User: The target is a phage head-tail joining protein.

Target sequence: MAGGRLSDRIRVQRMVREGSTITGWADLELTPGVPLVLWADMNETPGGDTTVGGRQEAARQATIRLRATMPAYQVEASDRIVARGAVWKIRGAPAQSEARADVLVIACEEWVQPPDFGD

Starting minibinder: SELEELKARLAQIQDEEDRAFFEAYRRAEDGGDEEEEEEEEAKLDKMDKEFMEIYNRIQELLAAQQ

This is the structural model for those sequences.
């Protein structure tokens, strides 16, 4: 796209259950066979030296901004984000931006050792 | 089949819509004017309408298969 910045492509993963049993994580789909495609404005804040002398991991934090439409509203606080080569835990429910009501904001934190990637 | 064609079109619209939105969003941060904002909003509204029409048609076809 000439003349503009590229947005980040993100994937959303949700726990998969069969009956009462969790079987893993899978990419969220709008409907079977149609992937949920989200392009986002993603801003990372370095997690670096927030902990000194301890055992704290340097988990990065990020804010993801999405257009507030039906696809974006499918994202739930218990989901996880795959973006920029990493997996991110969602912190709290997605919320409308204070600056723009047509933007949904997701605060997230890098999951340094995520349990599984979806199949 | 109609279902597969509709699914492909829906995915295409998702990608086009999000790209158009973020282009408009960044121009607004750079001081876009009201006429540009109105045109961009109208374009997105039209794409939203098409998206929902196709999504709803897909849901009808899936329900009919049950």
């Amino acid at each position: 796209m000439a003349g503009g910045r590229l947005s980040d492509r993100i994937r959303v993963q949700r726990m998969v259950r069969e009956g009462s049993t969790i079987t893993g994580w899978a990419d969220l789909e709008l409907t079977p066979g149609v992937p949920l495609v989200l392009w986002a404005d993603m801003n990372e804040t370095p997690g670096g030296d927030t902990t000194v002398g301890g055992r704290q991991e340097a988990a990065r934090q990020a804010t993801i901004r999405l257009r507030a439409t039906m696809p974006a509203y499918q994202v739930e606080a218990s989901d996880r984000i795959v973006a920029r080569g990493a997996v991110w835990k969602i912190r709290g429910a997605p919320a409308q931006s204070e600056a723009r009501a047509d933007v949904l904001v997701i605060a997230c934190e890098e999951w340094v050792q995520p349990p599984d990637f979806g199949d | 089949s109609e279902l597969e064609e509709l699914k492909a079109r829906l995915a295409q619209i998702q990608d086009e819509e999000d790209r158009a939105f973020f282009e408009a969003y960044r121009r607004a941060e750079d001081g876009g004017d009201e006429e540009e904002e109105e045109e961009e909003e109208a374009k997105l509204d039209k794409m939203d309408k098409e998206f929902m029409e196709i999504y709803n048609r897909i849901q009808e076809l899936l329900a009919a298969q049950q």

All structures and binding changes here come from a computational model of the interface, not from measurements.

What does Phe22Ile do to the binder in the first round?

Advisor: Predicted affinity stays about level, so the starting design remains the current lead. Phe22, in the first helix, lies against target Trp39, Ala40, Asp41 and Leu66, while isoleucine makes no lasting contact. Binder Gln14 also loses its hydrogen bond to the target's Val37 backbone. The contacts don't explain why these losses cost so little.

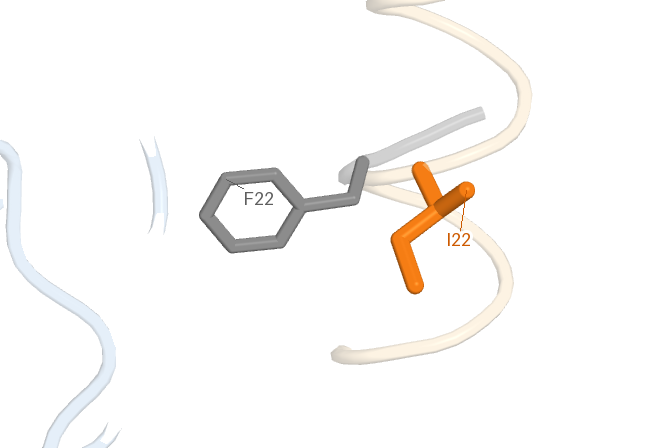
Phe22Ile, with the old binder overlaid on the new pose, old side chain gray and new orange; target residues, blue in close-ups, are too distant to appear. Each close-up shows one of several predicted models, with close polar atoms joined by dashes; the text goes by what most predictions agree on, which may be fewer bonds.

User: What about Arg19Tyr, on the same helix?

Advisor: Binding is predicted to change little, and the substitution is dropped. Neither side chain settles against the target.

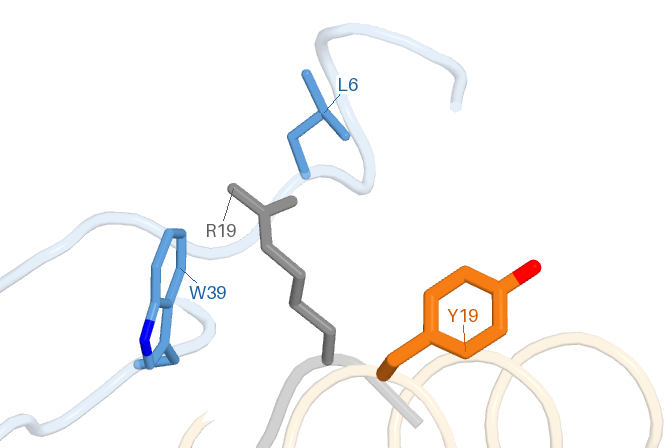
Arg19Tyr with target Leu6 and Trp39.

User: And Arg19His?

Advisor: Again predicted affinity holds steady. Histidine does reach target Trp39, which arginine does not, but the contact apparently adds little. Arg19 stays.

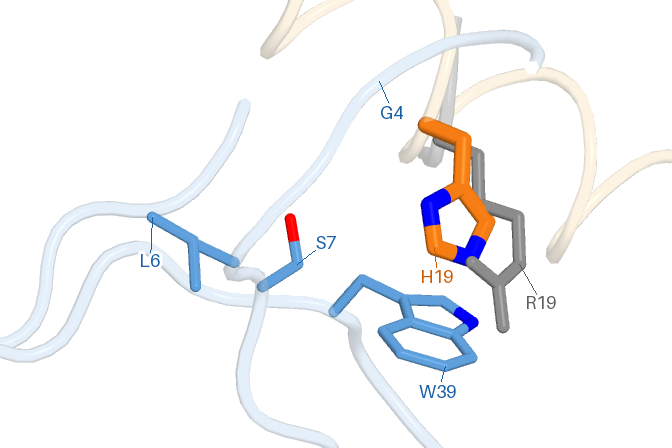
Arg19His with target Gly4, Leu6, Ser7 and Trp39.

User: How does Arg26Tyr fare?

Advisor: Predicted affinity rises sharply, making this the current lead. Arg26, late in the first helix, puts a positive charge beside the target's positive Arg5. Tyrosine instead rests against Arg5 and Asp41 and hydrogen-bonds to Asp41. The gain probably comes from both relieving repulsion and adding a ring with a polar tip that suits these charged neighbors.

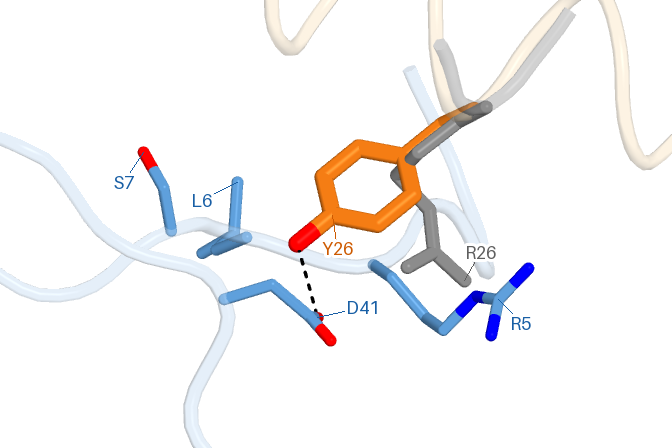
Arg26Tyr with target Arg5, Leu6, Ser7 and Asp41.

User: What happens with Ile58Asp, in the second helix?

Advisor: It is predicted to impair binding and is discarded. Ile58 only grazes target Thr31, whereas aspartate sits against it and forms a hydrogen bond. The contacts alone don't account for the decline; perhaps drawing a charged group away from water costs more than the bond returns.

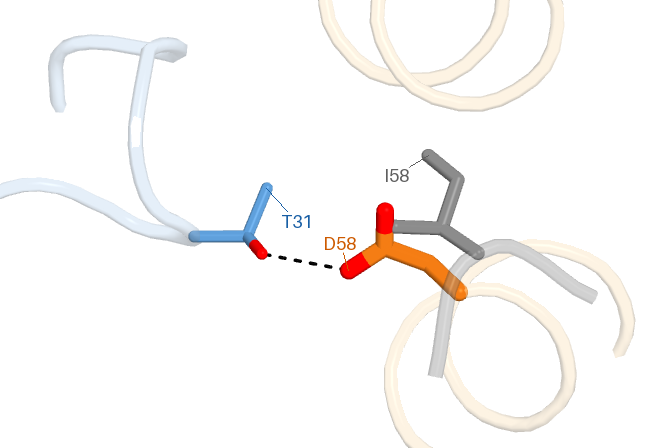
Ile58Asp with target Thr31.

User: And Gln14Trp?

Advisor: This substitution is predicted to improve binding and joins the current lead. Gln14, in the first helix, hydrogen-bonds to the target's Val37 backbone and touches Pro71. Tryptophan gives up that bond but spreads across target Leu30, Val34, Leu36, Val37, Leu38 and Pro71. Its broad ring likely shields this hydrophobic patch better. Binder Asp15 also gains a salt bridge to target Arg9.

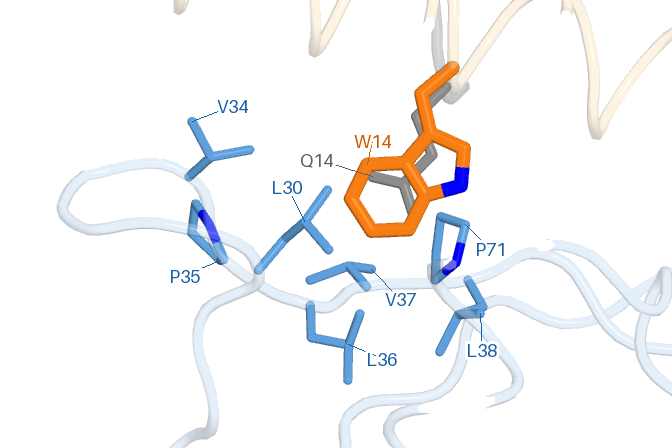
Gln14Trp with target Leu30, Val34, Pro35, Leu36, Val37, Leu38 and Pro71.

User: What does Tyr55Phe do?

Advisor: It leaves predicted affinity essentially unchanged, so Tyr55 stays. Either ring reaches from the second helix to target Leu30 and Met70, suggesting that the hydroxyl contributes little.

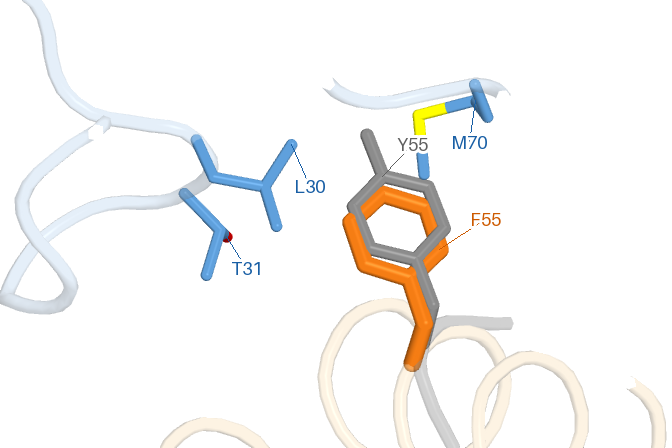
Tyr55Phe with target Leu30, Thr31 and Met70.

User: What about Phe22Asp?

Advisor: Predicted affinity falls, and Phe22 is retained. Its contacts with target Ser7, Trp39, Ala40, Asp41 and Leu66 give way to aspartate's hydrogen bonds with the backbone of target Gly4, Arg5 and Leu6. Binder Asp18 loses its bond to the target's Trp39 backbone, and binder Asp15 its salt bridge. Since isoleucine was tolerated, the likely problem is adding a charge here and disturbing the neighbors, more than losing the ring.

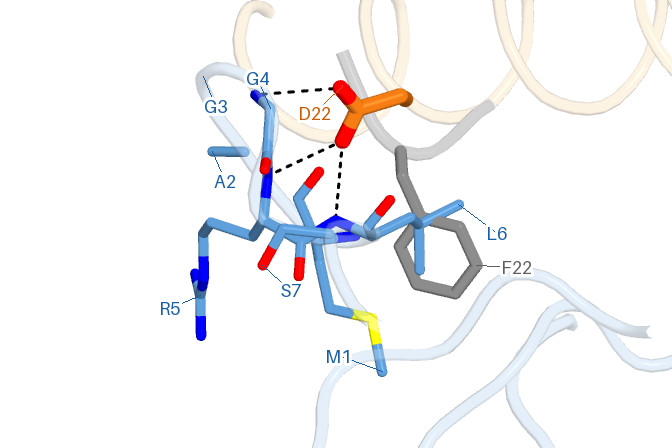
Phe22Asp with target residues Met1 through Ser7.

User: And Met47Leu?

Advisor: No real change in binding is predicted, and Met47 stays. Neither residue at this second-helix position engages the target.

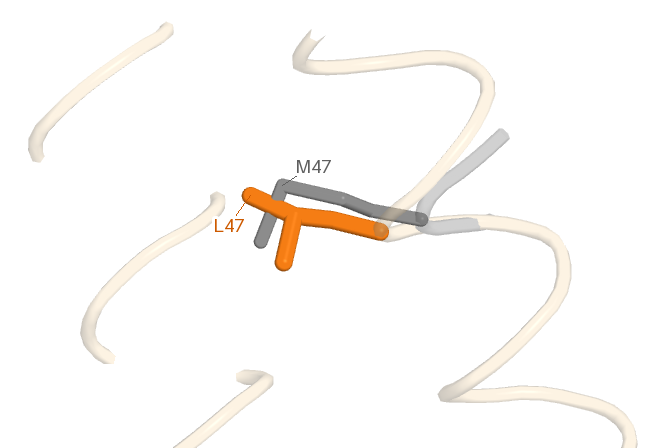
Met47Leu, with no target residue near enough to draw.

User: How does Asp15Glu compare?

Advisor: Predicted affinity is much the same, so it isn't adopted. Both acids pair with target Arg9. The longer glutamate leans on target Trp39 instead of hydrogen-bonding to it, and binder Arg19 loses a contact it has picked up with that ring. Keeping the charge may make this an even trade.

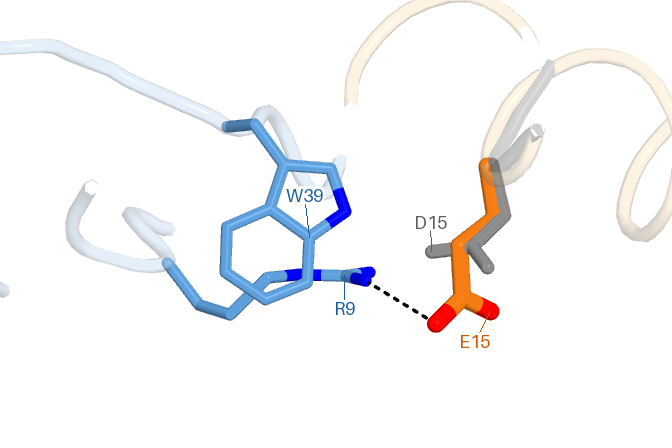
Asp15Glu with target Arg9 and Trp39.

User: What comes of Asp18Gln?

Advisor: Predicted affinity rises, and this becomes the current lead. Asp18 touches target Trp39 and hydrogen-bonds to its backbone. Glutamine keeps both interactions, adds a bond to the target's Val37 backbone and contacts Leu38. Its amide can both donate and accept hydrogen bonds, which plausibly suits this exposed stretch of backbone.

Nearby, binder Trp14 trades packing against target Val34 and Val37 for a Val37 backbone bond and contact with Thr69. Binder Leu10 reaches target Leu30, while the salt bridge from binder Asp15 disappears.

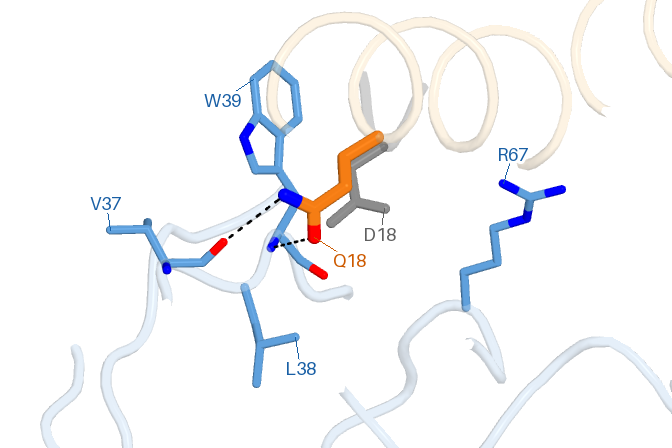
Asp18Gln with target Val37, Leu38, Trp39 and Arg67.

User: What does Arg19His do in this setting?

Advisor: Predicted binding barely moves, and Arg19 remains. Arginine now touches target Trp39 itself, so histidine merely substitutes an equivalent contact.

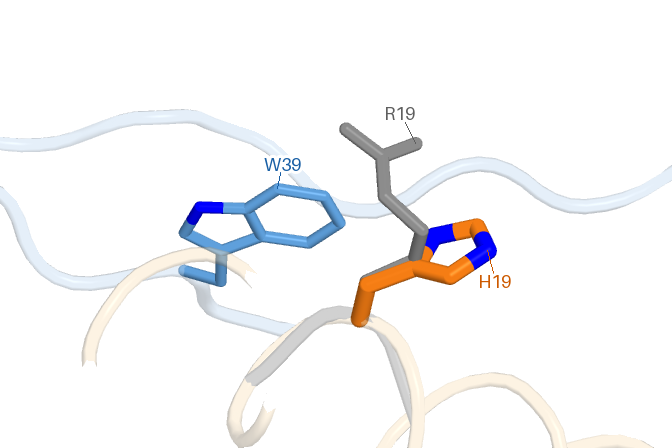
Arg19His with target Trp39.

User: What about Asp15Tyr together with Asp48Asn?

Advisor: The pair is predicted to impair binding, and neither is kept. Tyr15 still touches target Trp39 but lacks aspartate's hydrogen bond to it. In the second helix, Asn48 gives up the salt bridge to target Arg67 and only brushes Arg67 and Thr69. Binder Trp14, Arg19 and Leu44 also lose contacts. Polar interactions seem to vanish without replacement, though neither substitution can be blamed individually.

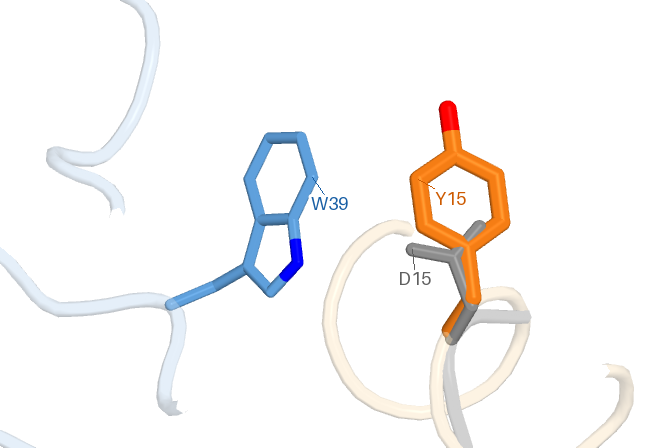
Asp15Tyr with target Trp39.

User: And Tyr25Leu with Asp48His?

Advisor: Together they are predicted to improve binding, and both enter the current lead. Tyr25 hydrogen-bonds to target Asp41 and touches Arg100 and Val103; leucine keeps only Arg100. His48 exchanges the salt bridge with target Arg67 for contact with Thr69. Elsewhere, binder Glu29 gains a salt bridge to target Arg65, binder Lys7 meets target Thr31 and binder Phe51 meets target Met70, while binder Trp14 loses target Leu36 and Thr69.

The benefit may come from this wider resettling, and it can't be assigned to either substitution. It does suggest that the Asp48 salt bridge is dispensable.

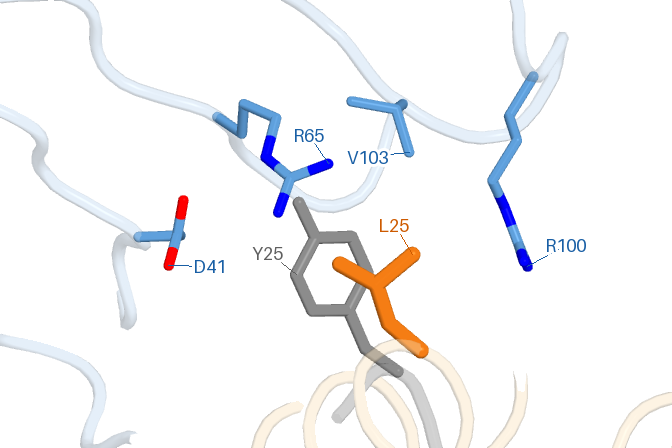
Tyr25Leu with target Asp41, Arg65, Arg100 and Val103.

User: How do Glu17Asp and Tyr55Ile fare together?

Advisor: Predicted affinity drops, so both are set aside. The shorter Asp17 keeps the salt bridge to target Arg67 but no longer lies along its side chain. Ile55 only skims target Leu30 and Met70, where tyrosine sat against Met70. Binder Phe51 also loses Met70, and binder Lys7 and Gln59 lose target Thr31. Shorter side chains may loosen the fit, but their effects aren't separable.

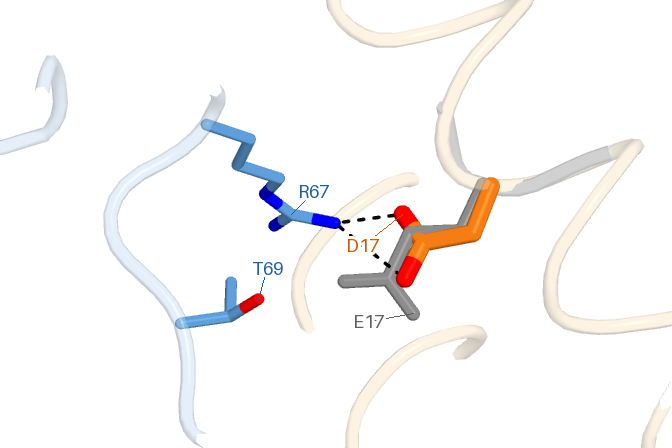
Glu17Asp with target Arg67 and Thr69.

User: What does Gln18Trp do?

Advisor: It is predicted to impair binding severely, and Gln18 stays. Tryptophan contacts target Trp39, Leu66 and Arg67 but forfeits the backbone bonds to Val37 and Trp39. Binder Lys7 and Ile58 lose target Thr31, and binder Glu29 its salt bridge to target Arg5. Aspartate and glutamine both bond to the backbone here, so a bulky ring probably leaves those polar groups unsatisfied and shifts the binder.

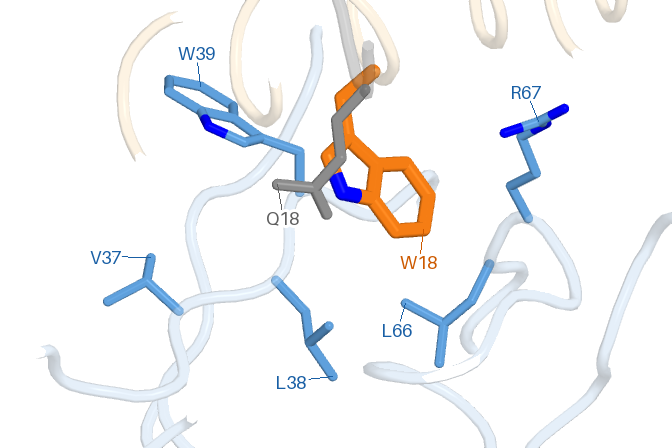
Gln18Trp with target Val37, Leu38, Trp39, Leu66 and Arg67.

User: And Glu29Asp with Phe51Lys?

Advisor: Predicted affinity falls, leaving the current lead as it is. Asp29 preserves the salt bridges to target Arg5 and Arg65. Lys51 abandons phenylalanine's hydrophobic contacts with target Leu30, Met70 and Pro71 and brings a positive charge near Arg67, while binder His48 loses target Thr69. Lysine looks the likelier cause, though it isn't tested alone.

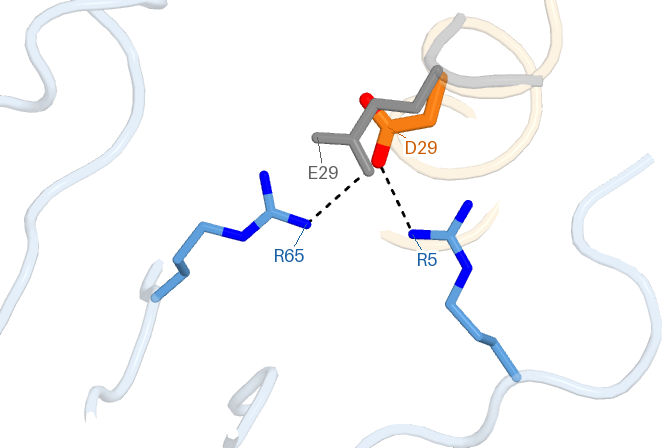
Glu29Asp with target Arg5 and Arg65.

User: What about Leu62Phe?

Advisor: Binding is predicted to stay about the same, so Leu62 remains. Near the end of the second helix, leucine touches target Pro32. Phenylalanine adds Thr31, but binder Lys7 loses that same residue, which may cancel any gain.

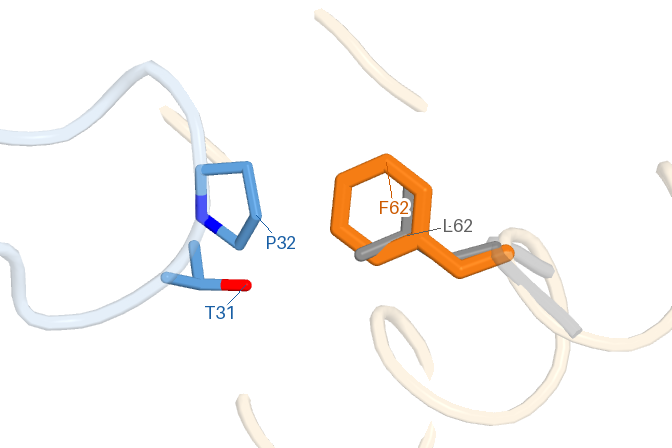
Leu62Phe with target Thr31 and Pro32.

User: Which design comes out best overall?

Advisor: The one carrying Gln14Trp, Asp18Gln, Tyr25Leu, Arg26Tyr and Asp48His. Its interface is modelled with confidence, and its predicted binding is far better than the starting design's.

Final sequence: SELEELKARLAQIWDEEQRAFFEALYRAEDGGDEEEEEEEEAKLDKMHKEFMEIYNRIQELLAAQQ

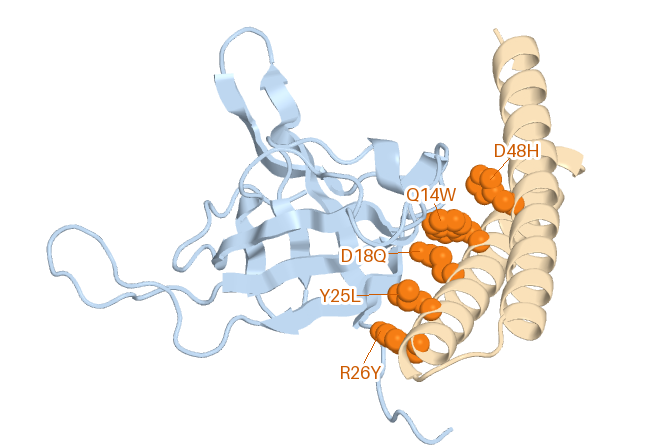
The final complex, with the target pale blue, the binder pale orange and side chains that differ from the start as orange spheres.

User: What does this target want from a binder?

Advisor: The predictions favor a first helix matched to distinct surfaces. Binder position 14 suits a large aromatic over the hydrophobic patch of target Leu30, Leu38 and Pro71. Position 18 suits a slender amide bonding to the target's Val37 and Trp39 backbone. Position 26 suits tyrosine against target Arg5 and Asp41. Acids at binder positions 17 and 29 complement the target's arginines, and position 22 does well with a nonpolar residue.

On the second helix, the favored design has aromatics at 51 and 55 covering target Met70, though the evidence for them comes mainly from paired substitutions. Leu25 and His48 are likewise supported only together. Positions 19, 47 and 62 seem indifferent to the substitutions tried.

The predictions disfavor a bulky ring at 18, aspartate at 22 or 58, and positive charge near the target's arginines, at 26 and probably 51. An extra hydrogen bond or contact does not by itself raise predicted affinity; the side chain has to suit its surroundings.